# Pairing with an exposed strand: a designed minibinder on a DUF433 domain

The target, a DUF433 domain-containing protein from Enterobacterales (perhaps one domain of a longer chain): MTPINKNIGEYDFTAEKRAGIITGTISGEFPDSDASLPLLPFSGTFVAPSVEEAINDITRQFPDIEPAIIDLLRDEMLRAGY

The starting binder, a 72-residue minibinder: NEEEEDEDNFILPVRFQYAIKDKNGKIIQEATFEYEIDVYGNTTDEVLEEYRASQKEAKEKAKEIKKELLSQ

Predicted structure:
């Protein structure tokens, strides 16, 4: 399976699938829709057994990520054969 | 290392980075947390459990740093 390392929108996205586990990172300037929240994540590793679970993890880490970006991330992983 | 070709036997690097905000929402510090998860000899569920524990720990540590910065 092909590793992914590319920009998707304004985000840096990496992924690979090894031994049945999808791992990767997403980094960038995510929306900060609630200034009262104590933390703004700007980079995170995701680890998941499937594309669906990887997307769930990314959405959980970055709840304000644009839905169109989520669709593109999913499509990239599916196209790579994950 | 001649044994590094084992696809099921590797170390998973894990990293989380947070911007820490003050009471006005201004970013006052950045924090990076790094972990390593050994996949060798562990099931997928065990790996995921350790990963989720690392994720929770990083978030809690970032909140503790904020508390310390604001408790002049």
């Amino acid at each position: 399976m092909t590793p992914i390392n590319k920009n998707i929108g304004e985000y840096d996205f990496t992924a690979e699938k090894r031994a049945g586990i999808i791992t990767g990172t997403i980094s960038g300037e995510f929306p900060d829709s609630d200034a009262s929240l104590p933390l703004l994540p700007f980079s995170g590793t995701f680890v998941a057994p499937s594309v669906e679970e990887a997307i769930n993890d990314i959405t959980r880490q970055f709840p304000d990520i644009e839905p169109a970006i989520i669709d593109l991330l999913r499509d990239e992983m599916l196209r790579a054969g994950y | 290392n001649e044994e590094e070709e084992d696809e099921d036997n590797f170390i998973l690097p894990v990293r989380f980075q947070y911007a820490i905000k003050d009471k006005n929402g201004k970013i006052i510090q950045e924090a990076t947390f790094e972990y390593e998860i050994d996949v060798y000899g562990n099931t997928t569920d065990e790996v995921l459990e350790e990963y989720r524990a690392s994720q929770k720990e990083a978030k809690e540590k970032a909140k503790e740093i904020k508390k310390e910065l604001l408790s002049q």

The site centers on a target strand running from Leu39 to Ala48. It is largely nonpolar, with Leu39, Leu40, Phe42, Phe46 and Val47 among its side chains. Beside it lie a second strand region (Arg18, Ile21, Thr23), a loop carrying Asp32 and Asp34, and a helix presenting Asp57 and Gln61.

The binder's first strand pairs with the target strand: the backbones of Arg15, Gln17, Ala19 and Lys21 hydrogen-bond with those of Thr45, Phe42 and Ser43, Leu40, and Pro38. Lys21 also forms a salt bridge with Asp32. The binder's first helix lies across the other end of the site, where Leu48 meets Val47, Ala48 and Pro49, and Tyr51 meets Phe46, Val47 and Asp57.

Nothing here has been tested at the bench: structures and binding outcomes alike are a model's predictions. Each trial edits the incumbent, the best design so far, and an edit is carried forward only if the prediction improves.

## 1. Positions 10 and 44

Introducing phenylalanine 10 to tyrosine and threonine 44 to valine is predicted to increase the binder's affinity for the target, and the pair becomes the incumbent. In the loop before the first strand, Tyr10 rests on the target's Arg18 and Ala19, just as Phe10 did. At the start of the helix, Thr44 only grazes Ile21 and Pro49, whereas Val44 settles against Ile21. Valine's nonpolar side chain probably suits isoleucine better than threonine's hydroxyl does, though the pair does not show which edit matters.

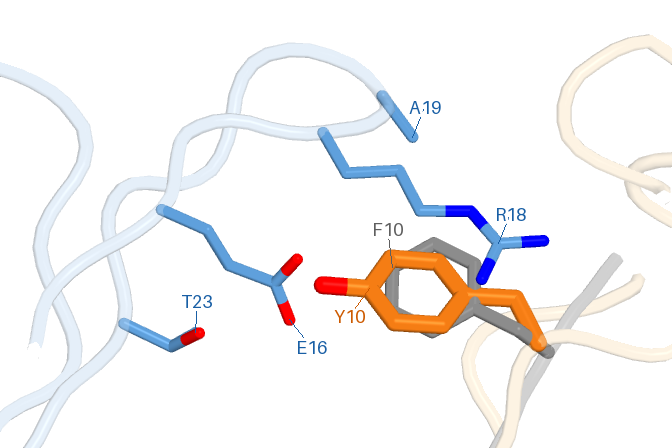
Phenylalanine 10 to tyrosine, with the old side chain gray, the new one orange, and target residues Glu16, Arg18, Ala19 and Thr23 blue. Dashes in these pictures mark polar contacts in a single prediction; the description keeps to bonds found in a majority of the models.

## 2. Positions 44 and 59

When valine 44 to alanine and lysine 59 to valine are introduced into the incumbent, predicted binding to the target declines steeply, and the incumbent stays. Ala44 still touches the target's Ile21, but with a smaller side chain that may cover it less well. Residue 59, farther along the helix, merely brushes Leu39 in either form. Elsewhere, Tyr10 loses the target's Ala19 and the binder's Ala19 loses Leu40. These modest changes do not fully explain so large a drop.

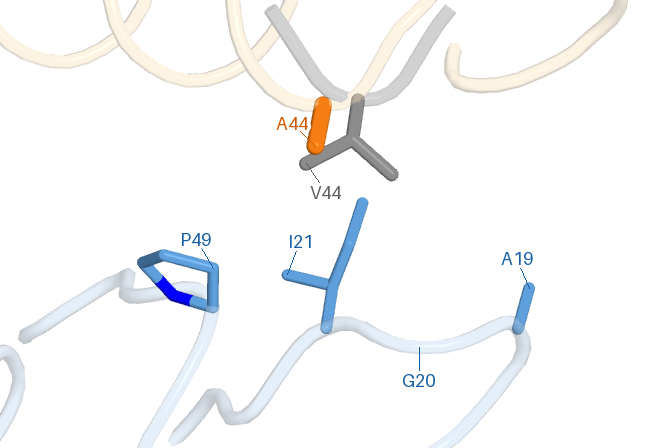
Valine 44 to alanine, drawn with target residues Ala19, Gly20, Ile21 and Pro49.

## 3. Positions 7 and 51

Under glutamate 7 to leucine and tyrosine 51 to tryptophan, predicted binding to the target is worse, so neither edit is kept. Tyr51, on the helix, hydrogen-bonds through its side chain to the backbone of Thr45 and to Asp57 and Gln61. Trp51 keeps only the first of these bonds while adding packing on Thr45, and the binder's Gln55 loses its hydrogen bond to Asp57. In the N-terminal loop, Leu7 packs on the target's Ala19, where Glu7 lay close to Arg18. Removing a negative charge near that arginine may contribute, but the two edits cannot be separated.

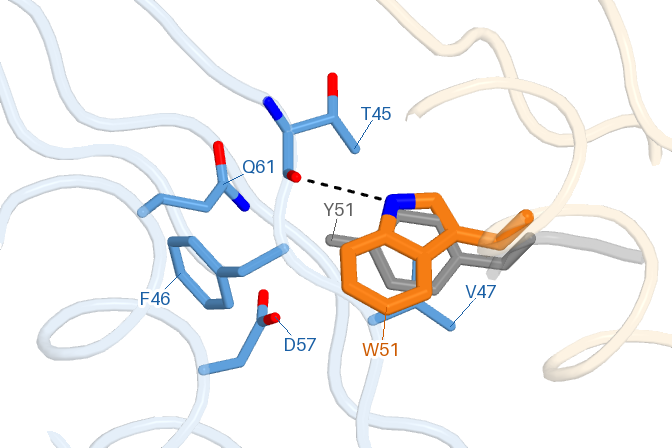
Tyrosine 51 to tryptophan, drawn with target residues Thr45, Phe46, Val47, Asp57 and Gln61.

## 4. Positions 12 and 51

What is modeled in this case is leucine 12 to isoleucine with tyrosine 51 to phenylalanine, and it appears to enhance binding to the target; this pair joins the incumbent. On the first strand, Ile12 keeps Leu12's contacts with Thr23 and Val47. Phe51 gives up all of Tyr51's side-chain hydrogen bonds, yet packs on Thr45, Phe46, Val47 and Asp57. Phenylalanine may gain by keeping the ring without the cost of burying a hydroxyl. Val39 of the binder also comes to rest on Ile21, and the credit remains shared.

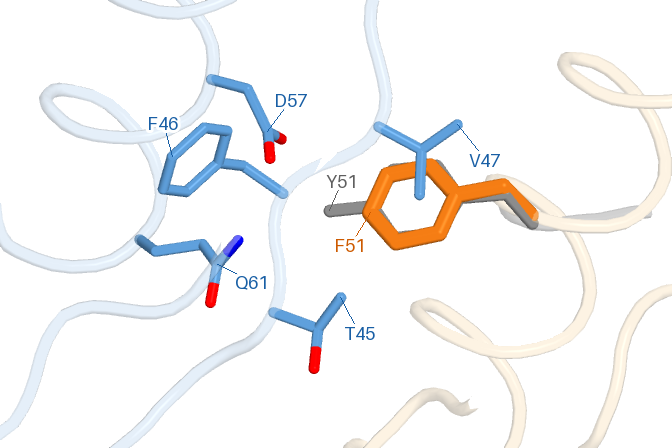
Tyrosine 51 to phenylalanine, drawn with target residues Thr45, Phe46, Val47, Asp57 and Gln61.

## 5. Positions 10 and 48

Introducing tyrosine 10 to phenylalanine and leucine 48 to valine is predicted to decrease the binder's affinity for the target, and the incumbent is unchanged. Phe10 holds the same neighbors as Tyr10, the target's Arg18 and Ala19. On the helix, Leu48 spans Val47, Ala48 and Pro49, but Val48 keeps only Ala48. The shorter side chain probably covers less of this nonpolar patch, even though the binder's Val44 now reaches Pro49. The contacts point toward position 48 without proving it.

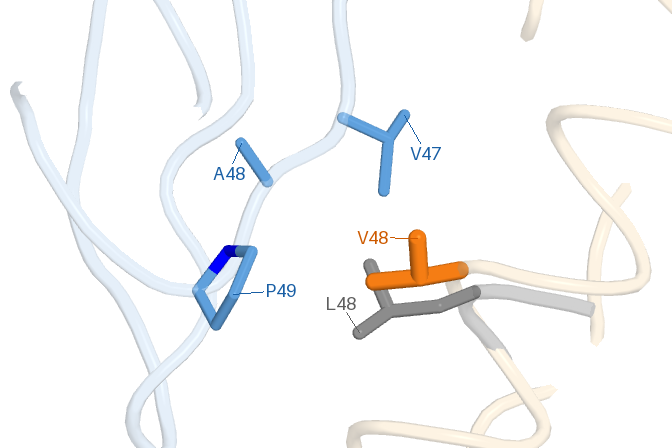
Leucine 48 to valine, drawn with target residues Val47, Ala48 and Pro49.

## 6. Positions 30 and 51

When glutamate 30 to glutamine and phenylalanine 51 to tyrosine are introduced into the incumbent, predicted binding to the target declines, and both are dropped. On the second strand, Gln30 lies against Phe42 as Glu30 did. Tyr51 recovers hydrogen bonds to the Thr45 backbone, Asp57 and Gln61, but no longer packs on Thr45; the binder's Lys21 also leaves Leu37. The recovered bonds may not repay the cost of burying the hydroxyl, although the change at position 30 clouds the comparison.

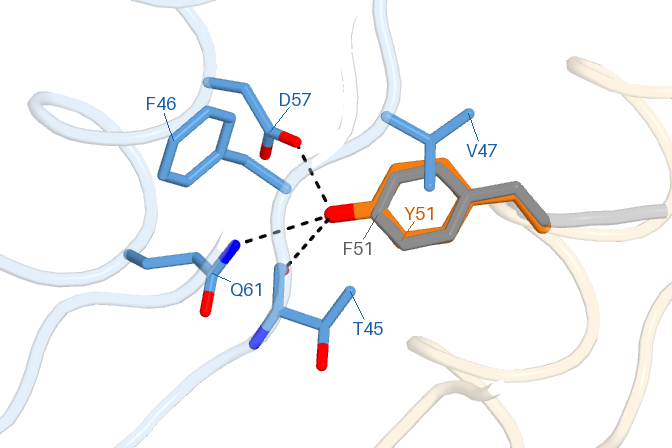
Phenylalanine 51 to tyrosine, drawn with target residues Thr45, Phe46, Val47, Asp57 and Gln61.

## 7. Positions 19 and 20

Under alanine 19 to proline and isoleucine 20 to leucine, predicted binding to the target is far worse, and the incumbent stands. The binder's Ala19 sits within the paired strand, its backbone hydrogen-bonded with that of Leu40. Pro19 loses that pairing and leans on Phe30, Pro31 and Phe42 instead. Lys21 also loses its salt bridge with Asp32 and its bond to the Asp34 backbone, while Leu20 loses Ile20's faint touch on Pro38 and Leu39. Proline lacks the backbone hydrogen that strand pairing commonly uses, a likely reason for the disruption.

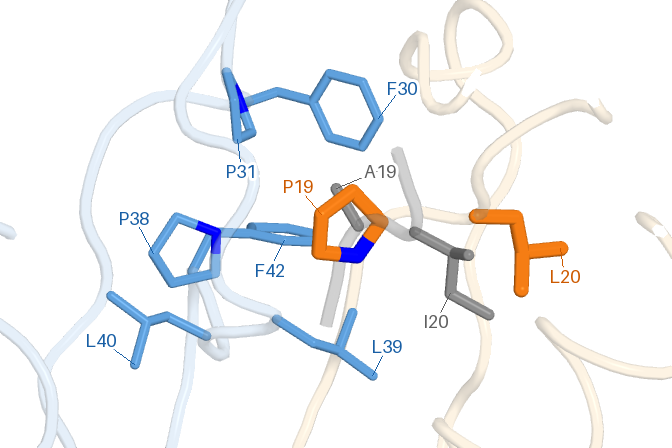
Alanine 19 to proline and isoleucine 20 to leucine, drawn with target residues Phe30, Pro31, Pro38, Leu39, Leu40 and Phe42.

## 8. Positions 12 and 13

What is modeled in this case is isoleucine 12 to phenylalanine with proline 13 to phenylalanine, and it appears to impair binding to the target severely; the incumbent is retained. Phe12 still meets Thr23 but loses Val47, which Ile12 had covered. Residue 13 only skims Thr45 before and after. Farther along the strand, Lys21 loses its salt bridge with Asp32. Phenylalanine's greater bulk may fit poorly at one or both positions.

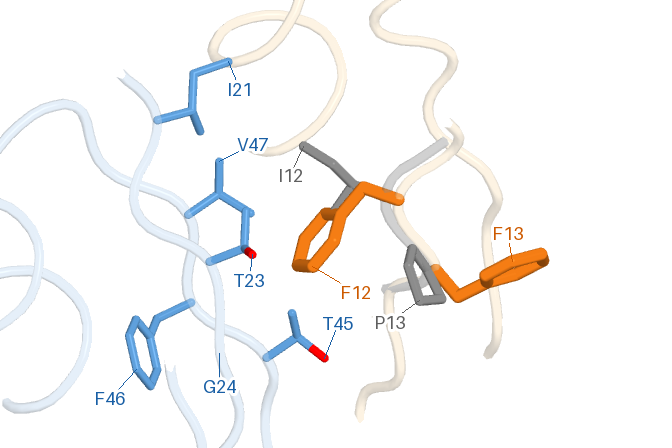
Isoleucine 12 to phenylalanine and proline 13 to phenylalanine, drawn with target residues Ile21, Thr23, Gly24, Thr45, Phe46 and Val47.

## 9. Positions 51 and 66

Introducing phenylalanine 51 to alanine and lysine 66 to glutamate is predicted to leave the binder's affinity for the target about unchanged, so the incumbent remains. Ala51 touches only Val47, giving up Thr45, Phe46 and Asp57. Near the helix's far end, Glu66 rests on Pro38 as Lys66 did. Phe16 and Gln55 of the binder both pick up Gln61. The contacts do not show why so much lost packing at position 51 costs so little.

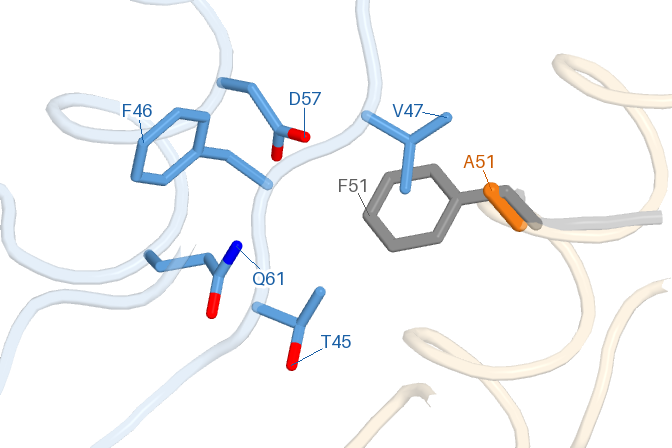
Phenylalanine 51 to alanine, drawn with target residues Thr45, Phe46, Val47, Asp57 and Gln61.

## 10. Positions 10 and 51

When tyrosine 10 to glutamine and phenylalanine 51 to isoleucine are introduced into the incumbent, predicted binding to the target declines, and neither is carried on. Gln10 has no lasting contact, where Tyr10 rested on the target's Arg18 and Ala19. Ile51 keeps only Val47, and the binder's Val39 and Val47 both come away from Ile21. Glutamine has no aromatic ring to lay against Arg18, which may explain part of the loss; Ile51 may account for the rest.

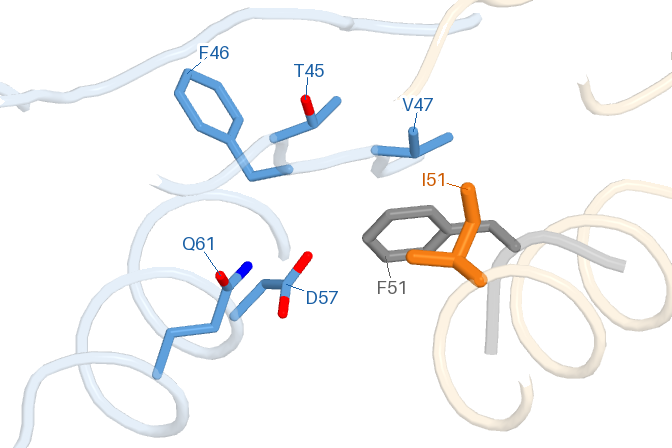
Phenylalanine 51 to isoleucine, drawn with target residues Thr45, Phe46, Val47, Asp57 and Gln61.

## 11. Positions 51 and 63

Under phenylalanine 51 to valine and lysine 63 to threonine, predicted binding to the target is essentially unaffected, and the incumbent is kept. Val51 retains Val47 alone, while residue 63 skirts Leu39 in both forms. Gln17 gains a side-chain hydrogen bond to Ser43, and Lys21 gains one to the Ala35 backbone. Against that, the binder's Ala19 loses Leu40 and its Val47 loses Ile21. Gains and losses may roughly cancel.

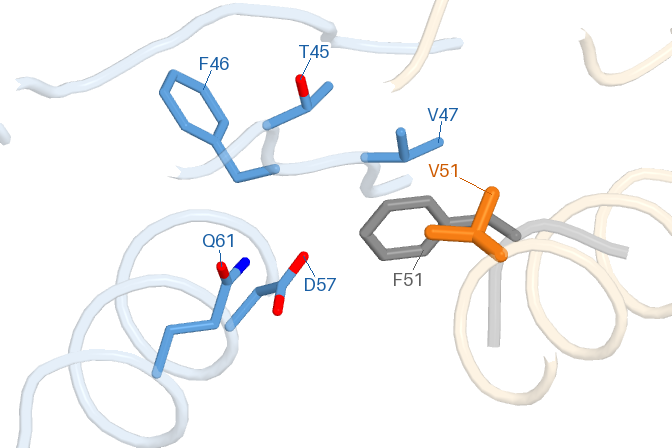
Phenylalanine 51 to valine, drawn with target residues Thr45, Phe46, Val47, Asp57 and Gln61.

## 12. Positions 15 and 19

What is modeled in this case is arginine 15 to leucine with alanine 19 to asparagine, and it appears to leave binding to the target about the same; the incumbent does not change. Leu15 preserves the backbone hydrogen bonds with Thr45 that Arg15 made. Asn19 likewise preserves the backbone pairing with Leu40, and adds Phe42 to its packing. Both positions probably contribute mainly through their backbones, which these edits leave in place.

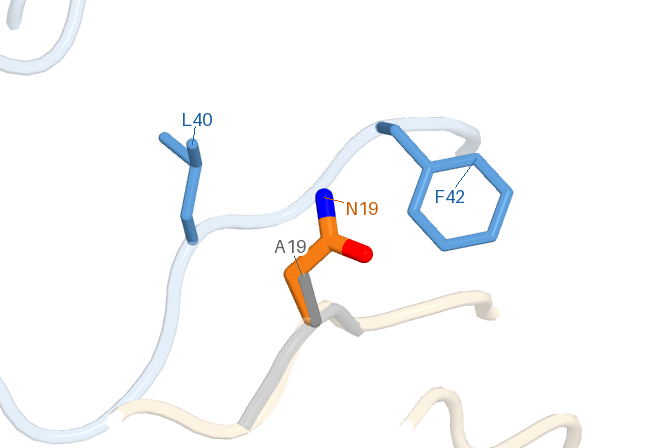
Alanine 19 to asparagine, drawn with target residues Leu40 and Phe42.

## 13. Positions 30 and 51

Introducing glutamate 30 to phenylalanine and phenylalanine 51 to tyrosine is predicted to decrease the binder's affinity for the target, and the incumbent holds. Phe30 still packs on Phe42. Tyr51 again bonds to the Thr45 backbone, Asp57 and Gln61, and the binder's Asp6 gains a salt bridge with Arg18. Even so, the prediction falls, as it did when Tyr51 came with Gln30. A buried hydroxyl that costs more than its bonds return would fit both results, but neither tests Tyr51 alone.

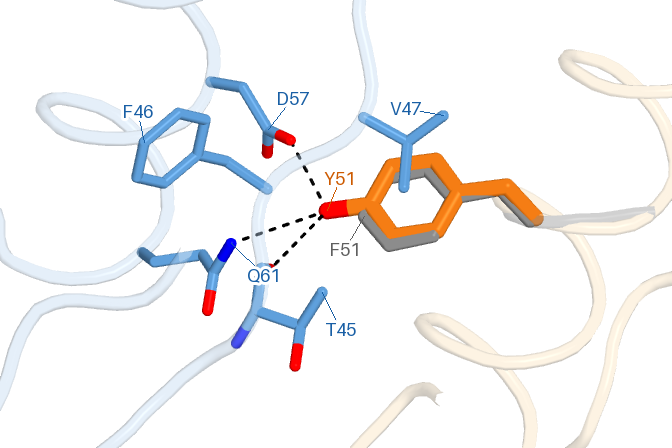
Phenylalanine 51 to tyrosine, drawn with target residues Thr45, Phe46, Val47, Asp57 and Gln61.

## 14. Positions 54 and 66

When serine 54 to phenylalanine and lysine 66 to arginine are introduced into the incumbent, predicted binding to the target improves, and the pair is carried forward. Residue 54, on the helix, has no lasting contact with the target in either form, so any effect it has is presumably indirect. Arg66 packs on Pro38 as Lys66 did and keeps the positive charge. The contacts do not explain the gain or say which edit supplies it.

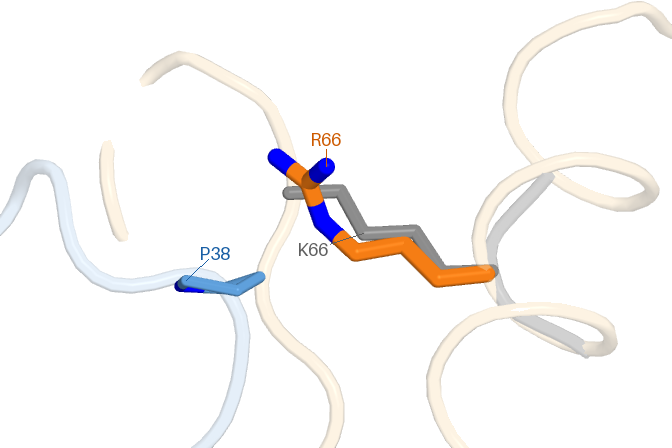
Lysine 66 to arginine, drawn with target residue Pro38.

## 15. Positions 25 and 51

Under glycine 25 to isoleucine and phenylalanine 51 to methionine, predicted binding to the target is far worse, and the incumbent stays in place. Gly25, in a loop, barely meets Ala35, while Phe51 packs on Thr45, Phe46, Val47 and Asp57. With both edits, the model no longer settles on a trustworthy arrangement, so the new contacts cannot be read. Glycine permits backbone shapes that isoleucine resists, so the loop may be disturbed, but Met51 could equally be involved.

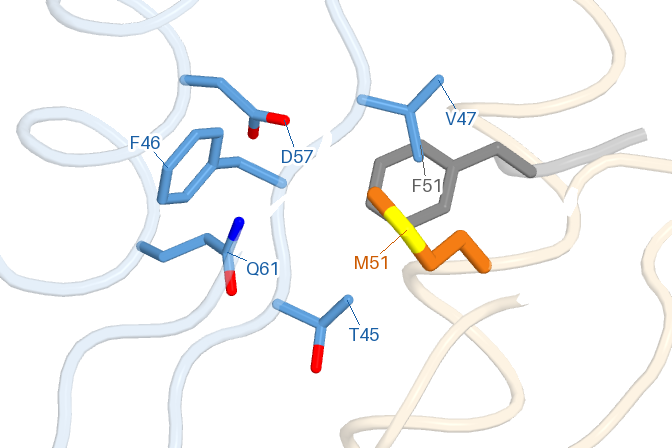
Phenylalanine 51 to methionine, drawn with target residues Thr45, Phe46, Val47, Asp57 and Gln61.

## 16. Positions 10 and 51

What is modeled in this case is tyrosine 10 to phenylalanine with phenylalanine 51 to histidine, and it appears to leave binding to the target nearly unaffected; the incumbent is not replaced. Phe10 again matches Tyr10's contacts. His51 hydrogen-bonds to the Thr45 backbone and packs on Phe46 and Val47, but loses Asp57. Phe16 gains Gly44 and Gln61, which may help offset that loss. Since Phe10 is tolerated here, Val48 looks the likelier culprit in the earlier pairing of those two.

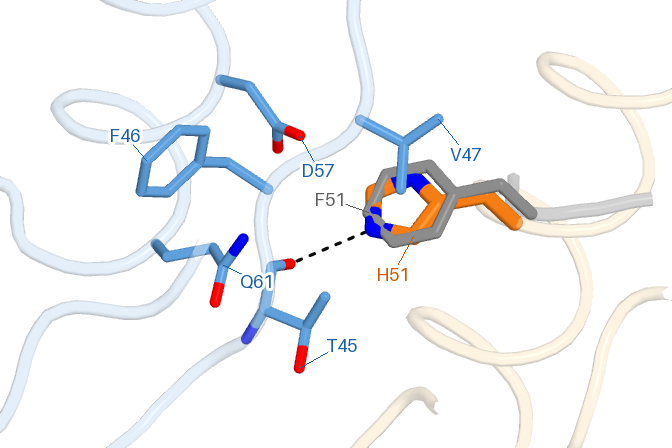
Phenylalanine 51 to histidine, drawn with target residues Thr45, Phe46, Val47, Asp57 and Gln61.

## 17. Positions 17 and 66

Introducing glutamine 17 to threonine and arginine 66 to leucine is predicted to decrease the binder's affinity for the target, and the incumbent survives. Thr17 keeps the strand's backbone bonds with Phe42 and Ser43, but its side chain packs only on Phe42, where Gln17 also covered Ser43. Leu66 stays on Pro38. Threonine's shorter reach may matter, though arginine's lost charge is not excluded.

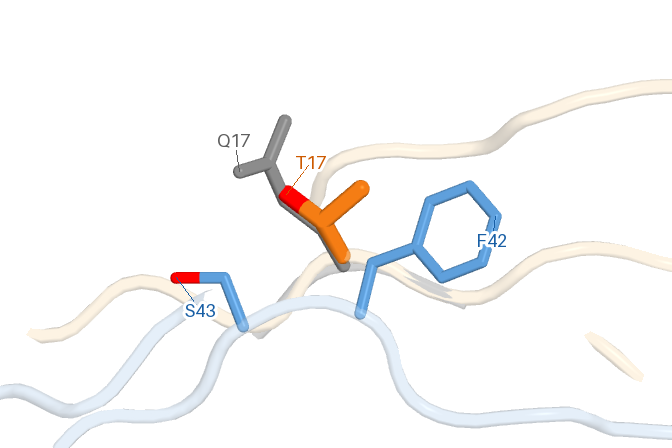
Glutamine 17 to threonine, drawn with target residues Phe42 and Ser43.

## 18. Positions 48 and 51

When leucine 48 to alanine and phenylalanine 51 to leucine are introduced into the incumbent, predicted binding to the target declines sharply, and both are set aside. Ala48 only grazes Val47 and Asp57, and Leu51 holds Val47 alone. The whole binder shifts: Val14 leaves Thr45, Gln17 loses its backbone pairing with Phe42, and the binder's Ala19 pairs with Pro41. Alanine is probably too small to anchor the helix here, though Leu51 may share the blame.

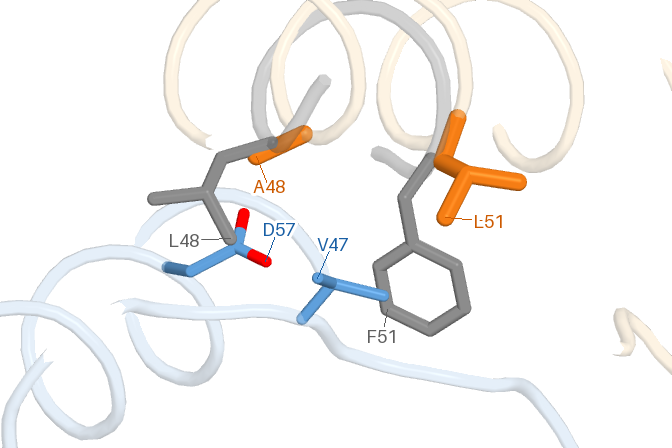
Leucine 48 to alanine and phenylalanine 51 to leucine, with the old binder laid onto the new pose and target residues Val47 and Asp57 drawn.

## The best design

The overall best is the incumbent from trial 14, carrying Tyr10, Ile12, Val44, Phe51, Phe54 and Arg66. It is predicted to bind far better than the starting design, through a confidently modeled interface.

The final binder: NEEEEDEDNYIIPVRFQYAIKDKNGKIIQEATFEYEIDVYGNTVDEVLEEFRAFQKEAKEKAKEIRKELLSQ

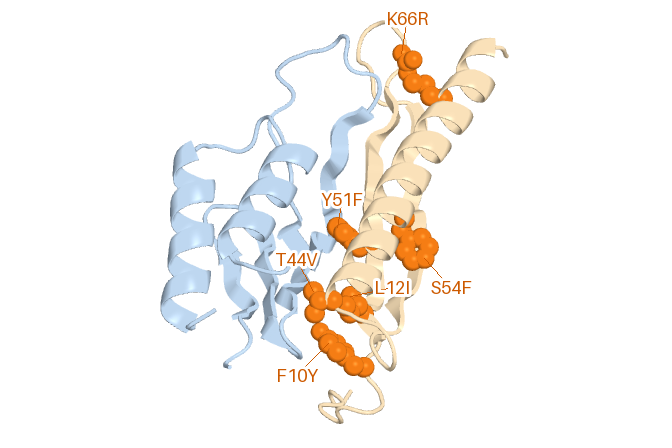
The whole final complex, target pale blue and binder pale orange, with the side chains that differ from the start shown as orange spheres.

## What this target wants from a binder

The predictions favor a strand that pairs with the target's Leu39–Ala48 strand, backed by a helix with a nonpolar face. Within the strand, backbone pairing seems to matter more than side-chain identity at positions 15 and 19: leucine and asparagine are tolerated there together, whereas proline at 19 is best avoided. Position 12 favors isoleucine over phenylalanine, and position 17 favors glutamine over threonine, each with the doubt of a paired edit. Lys21, never edited, is worth keeping for its salt bridge with Asp32.

On the helix, the predictions favor leucine at 48, where both smaller replacements accompany losses, and valine at 44, facing Ile21. Phenylalanine is the best choice found at 51. Alanine, valine and histidine come in pairs that hold steady, while tyrosine, tryptophan, isoleucine, leucine and methionine come in pairs that lose, so neither size nor hydrogen bonding alone predicts the result.

At position 10, an aromatic ring over Arg18 looks preferable to glutamine. Glycine at 25 is the cautious choice. The benefit seen with Phe54 and Arg66 is worth keeping as a pair, since its source is unresolved.